The starting design is a 63-residue minibinder with three helices, modelled against an MPN domain-containing protein from Xanthomonadales. Nothing here is measured in a laboratory: both the structures and the effects of mutations come from computational prediction.

Target sequence: MKERAEAAASRQEKLIARALLALEARARKPGPALATQSACADWFRLKLAAQEREVFAAAWLDTQCRLIAFEELARGTLDRTSVSVREVVKSALHHNAAAVVFAHNHPSGGTTASGSDIDLTEALAEGLALVDVRVLDHYIVTAHHEPISLRQVLDRVTAAARKVPVRRGKGGGKEEGITASAKAKAR

Starting design: MSEEEIEKEILYIMLEMENEAIIIFFRKLRAYRATGKKLTVRVVERIMREAIEEAERRARARQ

Predicted structure:
């Protein structure tokens, strides 16, 4: 009984390790930034989603959006606000990164970003921008759901200095432009 | 006063402050920018002090 359970767990661990190596290899390949982001999101899901504690991690990327390194930045915290903006910025500089993809897991399985998740994401994006490092996305990963992107939070940081001018009272209707339709316009 | 001097000041603040205060600082800075008012080093320093005070209030409230 025990021996079979341990052997099955060992096979699963080996399969996960192989998958993580394959995803890492994809993230290191030249290619479009979205392909790198997707490989990183899947890597984070496999690495983090089943962990019993919250873990906050980064994928550091070069100027061509190729993976430099994965790094776990905080682990076992009950208080996610203790992810240090200063230490994350120092790590970005250590890796000579041009961009980053963040992730953390929710052990509860919840897919909703907390106010703390949002505040931290915004602060990291602001702090890293001072040293010319772009946050491409921040994923929440869980065991049973696709990674959840906080891209909308990051887009607000980018747009914050450009508060949408009053659309003038044309129509007087509700504001709707922020979640505006596709921008598949000819340029 | 140039944008480079202001960015340098924000960088120094980020590197010296306690983390909760840094997070509050950037939230207040973003809110200030949304007003459209001019950002100066003096305003940055005021926002820094406000962020430190709020972080201290939050720490006391948790005791």
């Amino acid at each position: 009984m025990k021996e079979r359970a341990e052997a099955a767990a060992s096979r699963q661990e080996k399969l996960i390790a192989r998958a993580l190596l394959a995803l890492e290899a994809r993230a290191r390949k030249p290619g479009p930034a979205l392909a790198t982001q997707s490989a990183c999101a899947d890597w984070f899901r496999l690495k983090l989603a089943a962990q019993e504690r919250e873990v906050f991690a980064a994928a550091w990327l070069d100027t061509q959006c190729r993976l430099i390194a994965f790094e776990e930045l905080a682990r076992g915290t009950l208080d996610r606000t203790s992810v240090s903006v200063r230490e994350v910025v120092k790590s970005a500089l250590h890796h000579n990164a041009a961009a980053v993809v963040f992730a953390h897991n929710h052990p509860s399985g919840g897919t909703t970003a907390s106010g703390s998740d949002i505040d931290l994401t915004e602060a990291l994006a602001e702090g890293l921008a001072l040293v010319d490092v772009r946050v491409l996305d921040h994923y929440i990963v869980t065991a049973h759901h696709e990674p959840i992107s906080l891209r909308q939070v990051l887009d607000r940081v980018t747009a914050a200095a450009r508060k949408v001018p009053v659309r003038r009272g044309k129509g007087g209707g509700k504001e709707e432009g922020i979640t505006a339709s596709a921008k598949a316009k000819a340029r | 006063m140039s944008e480079e001097e202001i960015e340098k000041e924000i960088l120094y603040i980020m590197l010296e402050m306690e983390n909760e205060a840094i997070i509050i600082f950037f939230r207040k800075l973003r809110a200030y920018r949304a007003t459209g008012k001019k950002l100066t080093v003096r305003v940055v320093e005021r926002i820094m002090r406000e962020a430190i005070e709020e972080a201290e209030r939050r720490a006391r409230a948790r005791q």

The binder meets the target with its first two helices and the loop between them. I10, M14, I22 and F26 cover a largely nonpolar target surface that includes V85, V89, A123, G127 and L130. Around the loop, the binder's L15 and M17 make backbone hydrogen bonds with target R86, while N19 bonds to the backbone of target V83 and V85. Along helix 2, I23 rests on target D119 and A123, and R27, R30 and R33 form salt bridges with target D119, E122 and E126, respectively.

Each trial mutates the current lead, the best design so far, and is compared with it. Throughout, residues numbered 80 or higher belong to the target, and lower numbers to the binder.

## Trial 1: N19Q + R27K

N19Q + R27K is predicted to bind better than the starting design. Q19, in helix 2, keeps the hydrogen bonds to the backbone of target V83 and V85, adds one to the backbone of R80, and now touches T81. Its extra methylene plausibly lets the amide reach further along this target loop. K27 preserves the salt bridge with D119 and also packs against it. Elsewhere, L11 gains target V131 and F26 gains L130, while M14 loses G127 and I23 loses A123. Neither mutation can be credited alone, and both are carried forward.

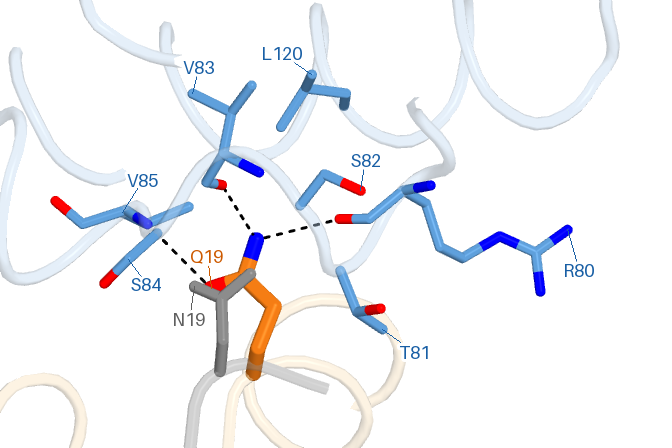
N19Q beside target residues R80 to V85, with the old side chain in gray, the new one in orange and the target's residues in blue. These views use one predicted model apiece and draw its polar contacts as dashes; the discussion ignores those that don't recur across predictions.

## Trial 2: F26L

With F26L, computed binding goes down sharply. In the current lead, this helix 2 ring lies across target A123, E126, G127 and L130, whereas the leucine variant cannot be placed reliably. The small alanine and glycine leave an exposed stretch of helix that suits a broad, flat side chain, and leucine probably covers too little of it. F26 stays.

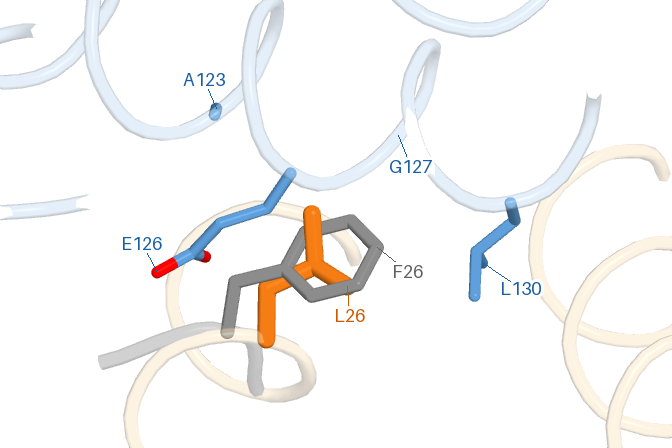
F26L with target A123, E126, G127 and L130.

## Trial 3: E3Q + L15M + I22V + R30E

This combination is predicted to bind far worse. No dependable binding mode remains, so only the earlier contacts offer clues. E3 pairs with target R168, L15 bonds to R86 through the backbone, and I22 rests on V85. R30 bridges E122 and E126, so a glutamate there would turn attraction into repulsion. That reversal is the likeliest cause, though it is not isolated, and all four mutations are dropped.

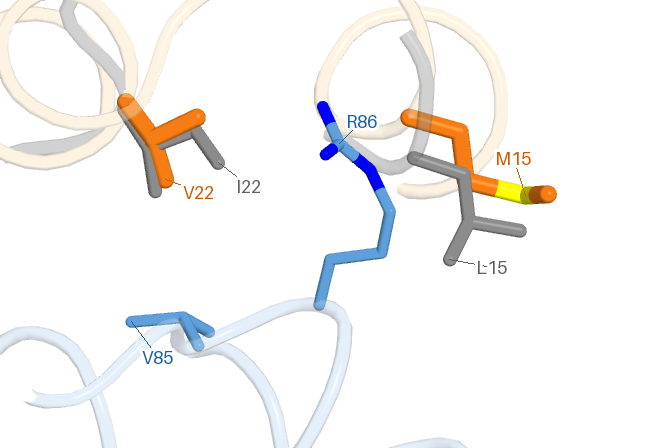
L15M and I22V laid onto the earlier pose, near target V85 and R86.

## Trial 4: E4P

E4P leaves computed binding essentially unchanged. Neither residue makes a lasting contact with the target. Proline usually disrupts helices, but it is often tolerated this close to the start of one. The current lead keeps E4.

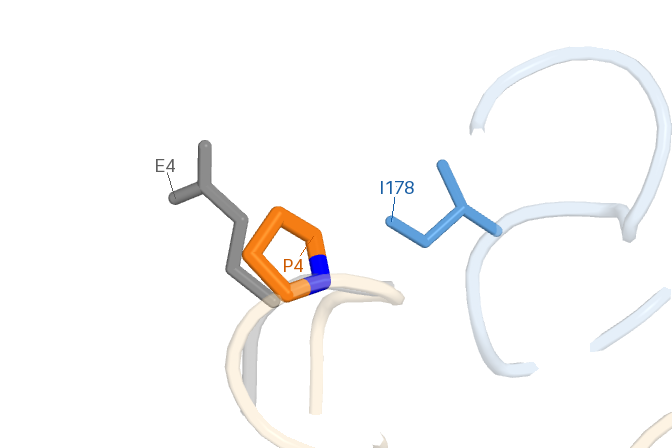
E4P and target I178, with the old binder laid onto the new pose.

## Trial 5: L15W + E18W + I23W + F26I

Together these mutations are predicted to diminish binding greatly. The variant has no well-defined placement on the target. Bulky tryptophans replace L15 and E18, both near target R86, and I23, which lies against R80 and D119. Crowding is possible, but F26I also removes the ring whose loss was so costly in trial 2, so the tryptophans cannot be judged separately. None is kept.

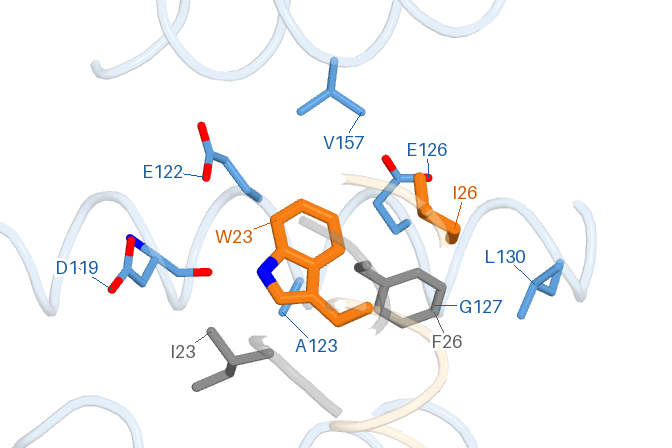
F26I and I23W laid onto the earlier pose, with target residues including D119, A123, E126 and L130.

## Trial 6: L15F

L15F is predicted to boost binding. At the end of helix 1, leucine contributes only a backbone hydrogen bond with target R86. Phenylalanine retains that bond and also lies against R86, V89 and K90. The valine and the long aliphatic stems of arginine and lysine appear to offer a nonpolar ledge that the larger ring can reach. F15 joins the current lead.

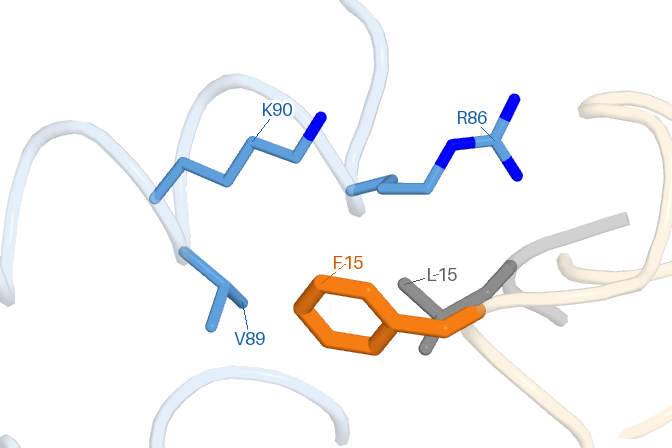
L15F with target R86, V89 and K90.

## Trial 7: E7D + L11V + F15L + E16R

Computed binding goes down with this set of helix 1 mutations. The binder shifts, and restoring L15 gives up target V89 and K90 along with the backbone bond to R86. The shorter V11 keeps L130 but no longer reaches V131. D7 now touches L130, and R16, like E16, only grazes R86. Reduced nonpolar coverage is a reasonable explanation, consistent with trial 6. The set is discarded.

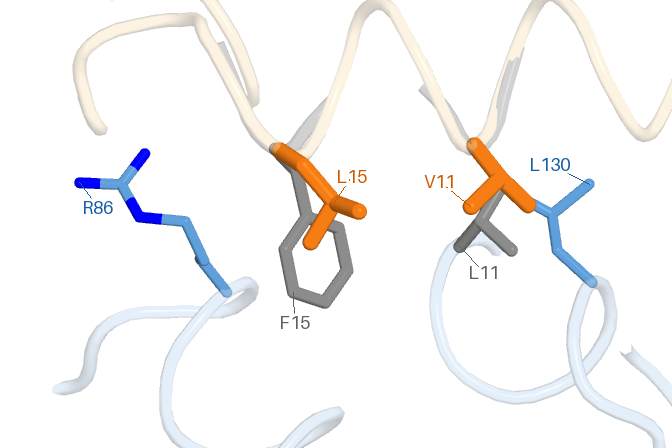
F15L and L11V near target R86 and L130, with the old binder laid onto the new pose.

## Trial 8: K38H + L39W

The K38H + L39W variant is predicted to bind much worse. Both positions lie in the loop after helix 2, where neither original residue holds on to the target, yet the variant's placement becomes uncertain. The contacts do not explain this, although a disturbance of the binder's own fold is conceivable. K38 and L39 remain.

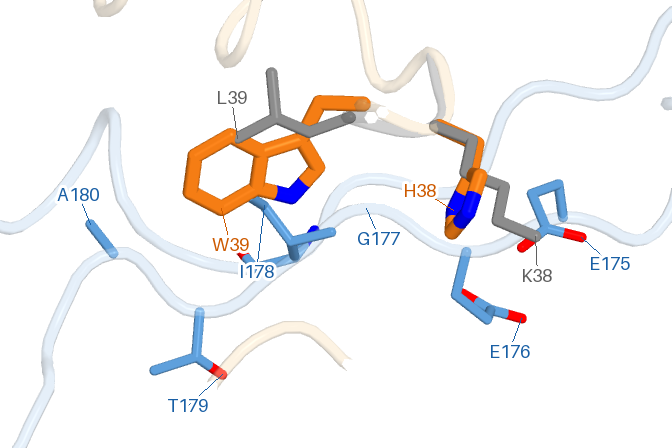
K38H and L39W laid onto the earlier pose, with target residues E175 to A180.

## Trial 9: E7F + E20D

For E7F + E20D, computed binding falls steeply. F7 settles against target L130, which E7 only brushes, and D20 in helix 2 retains the salt bridge with R80. The binder shifts, however, perhaps to accommodate the ring or the shorter acid. The individual contacts do not account for the loss, and the current lead stands.

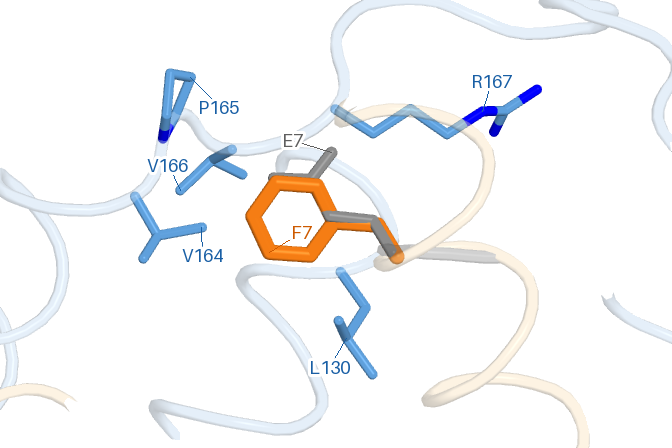
E7F with target L130 and V164 to R167, the old binder laid onto the new pose.

## Trial 10: E3R + I23V

E3R + I23V is predicted to diminish binding substantially. Position 3 has no persistent target contact before or after, and V23 touches R80 and D119 as I23 does. Other contacts change: E7 gains L130, but L11 loses V131, and the E20–R80 and R30–E126 salt bridges disappear. The smaller valine may seat helix 2 differently, though an effect of the charge reversal cannot be excluded. Neither is retained.

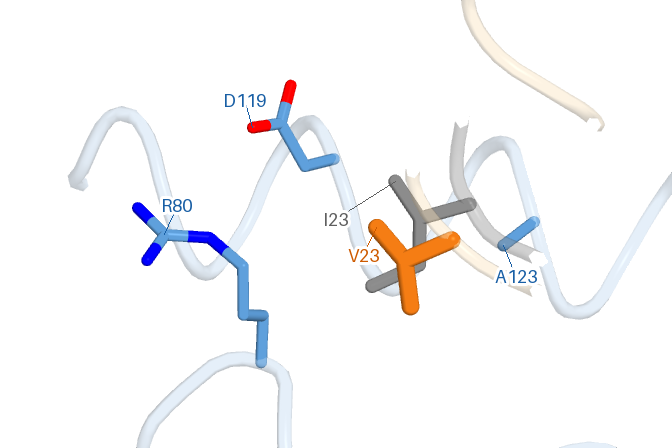
I23V with target R80, D119 and A123.

## Trial 11: K27A

K27A alone is predicted to bind far worse. Lysine packs against target D119 and pairs with its charge, and alanine is too short and nonpolar to do the same. No convincing arrangement of the complex survives, which suggests that this pairing anchors helix 2. K27 is kept.

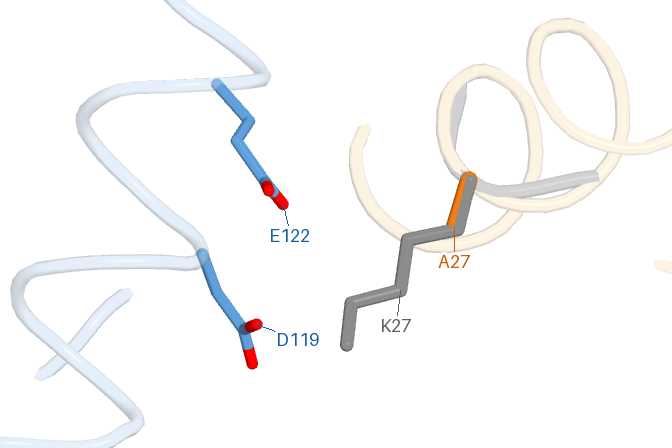
K27A laid onto the earlier pose, beside target D119 and E122.

## Trial 12: R33P + A34F

Computed binding drops heavily with R33P + A34F. The variant's position on the target is unresolved. Proline removes the salt bridge from R33 to target E126 and probably distorts the end of helix 2, while phenylalanine adds bulk where A34 just skims A160. Either could be responsible, and both are set aside.

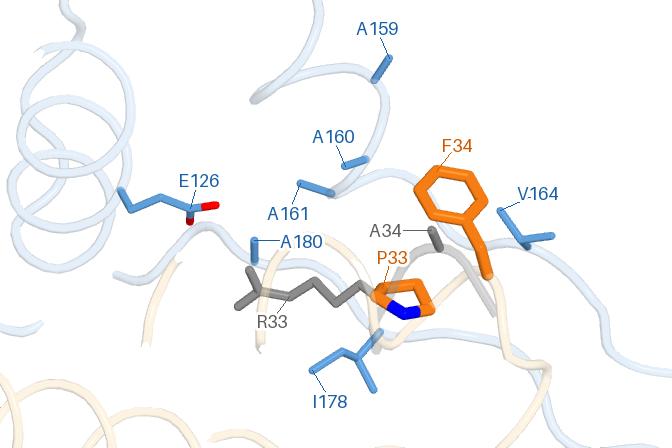
R33P and A34F laid onto the earlier pose, with target residues including E126, A160 and A161.

## Trial 13: E7K

With E7K, computed binding goes up. The glutamate in helix 1 makes only glancing contact with target L130. Lysine lays its stem on L130 and forms a salt bridge with D132. The aspartate and phenylalanine tried here also touch L130, in variants that fare worse, so the complementary charge is the more likely source of the gain. K7 is carried forward.

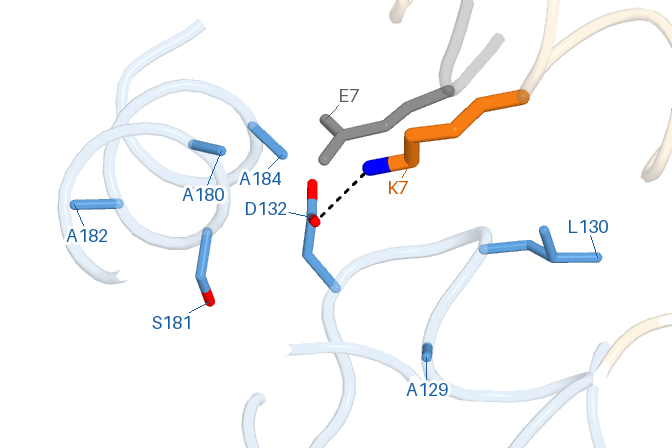
E7K with target residues including A129, L130 and D132.

## Trial 14: K27N + R33L

K27N + R33L is predicted to weaken binding severely. These helix 2 mutations remove the positive partners of target D119 and E126, and the variant finds no reliable placement. Given trial 11, losing K27 may be enough by itself, so the separate value of R33 stays unknown. The current lead is unchanged.

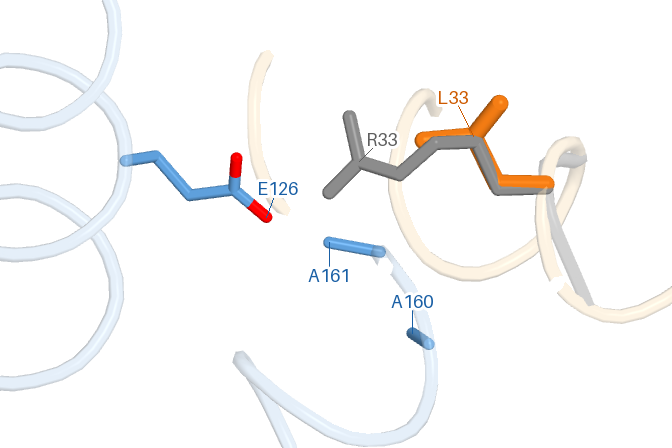
R33L laid onto the earlier pose, near target E126, A160 and A161.

## Trial 15: E20D + I22F

This pair is predicted to bind considerably worse. D20 still pairs with target R80, and F22 rests on V85 as I22 does. However, Q19 loses T81, and R30 trades its packing against E126 for contact with A160. The larger ring or the shorter acid may nudge helix 2. E20D also appears in trial 9, making it a suspect, but it is never tested alone. Both mutations are dropped.

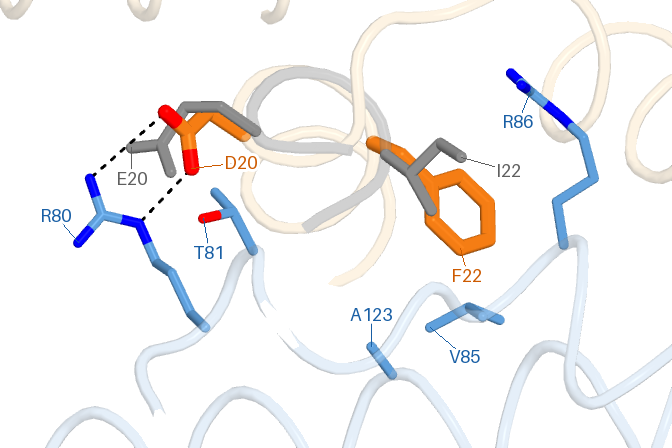
E20D and I22F with target residues including R80, T81 and V85.

## Trial 16: M1S + I6V + I10T + V41K

These four mutations are together predicted to boost binding. Only position 10, in helix 1, contacts the target steadily, and threonine touches L130 as isoleucine does. The others lie at the N-terminus, in helix 1 and in helix 3. The contacts leave the gain unexplained, and no single mutation can be credited. All four are carried forward.

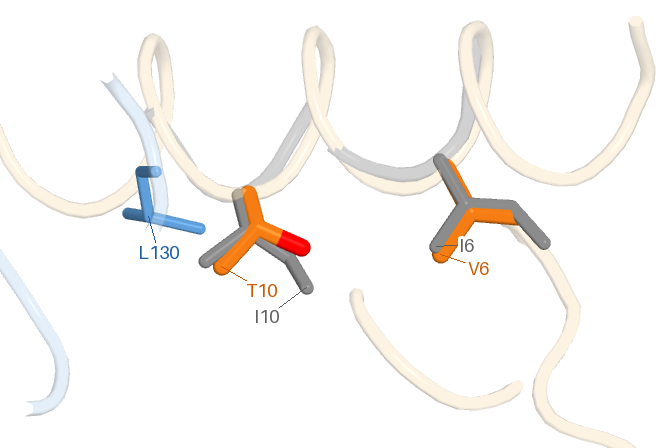
I10T and I6V with target L130, the old binder laid onto the new pose.

## The final design

The best design overall comes from trial 16 and carries M1S + I6V + E7K + I10T + L15F + N19Q + R27K + V41K. It is predicted to bind far better than the starting design, with a confidently modelled interface.

Final design: SSEEEVKKETLYIMFEMEQEAIIIFFKKLRAYRATGKKLTKRVVERIMREAIEEAERRARARQ

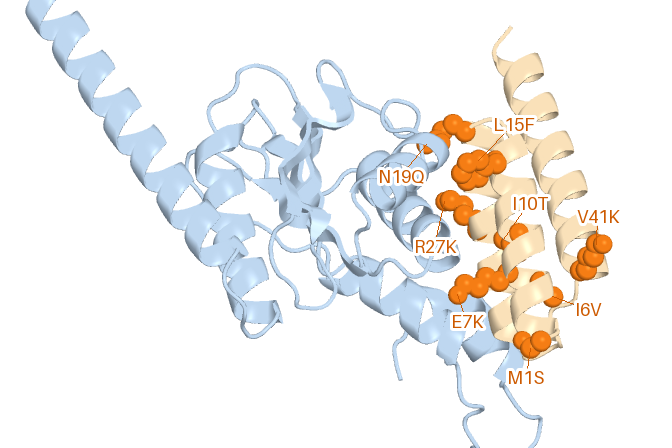
The final complex, with the target in pale blue, the binder in pale orange and side chains that differ from the start as orange spheres.

Against this target, the predictions favor a nonpolar center bordered by complementary charges. Phenylalanine suits both position 26, over target A123, G127 and L130, and position 15, against R86, V89 and K90. L11, M14, I22 and I23 complete the packing, while position 10 tolerates threonine. Q19 supplies an amide for the backbone of the target loop from R80 to V85. Long, positive side chains are favored at 7, facing D132, and at 27, 30 and 33, facing D119, E122 and E126, with E20 opposite R80. Single mutations directly support K7, F15, F26 and K27, whereas the other preferences rest on contacts and combined mutations.

The predictions argue most clearly against replacing the ring at 26 with an aliphatic side chain or removing the charge at 27. More tentatively, they disfavor an acid at 30, shorter side chains at 11, 20 and 23, added bulk at 22, 34 or 39, and proline within helix 2.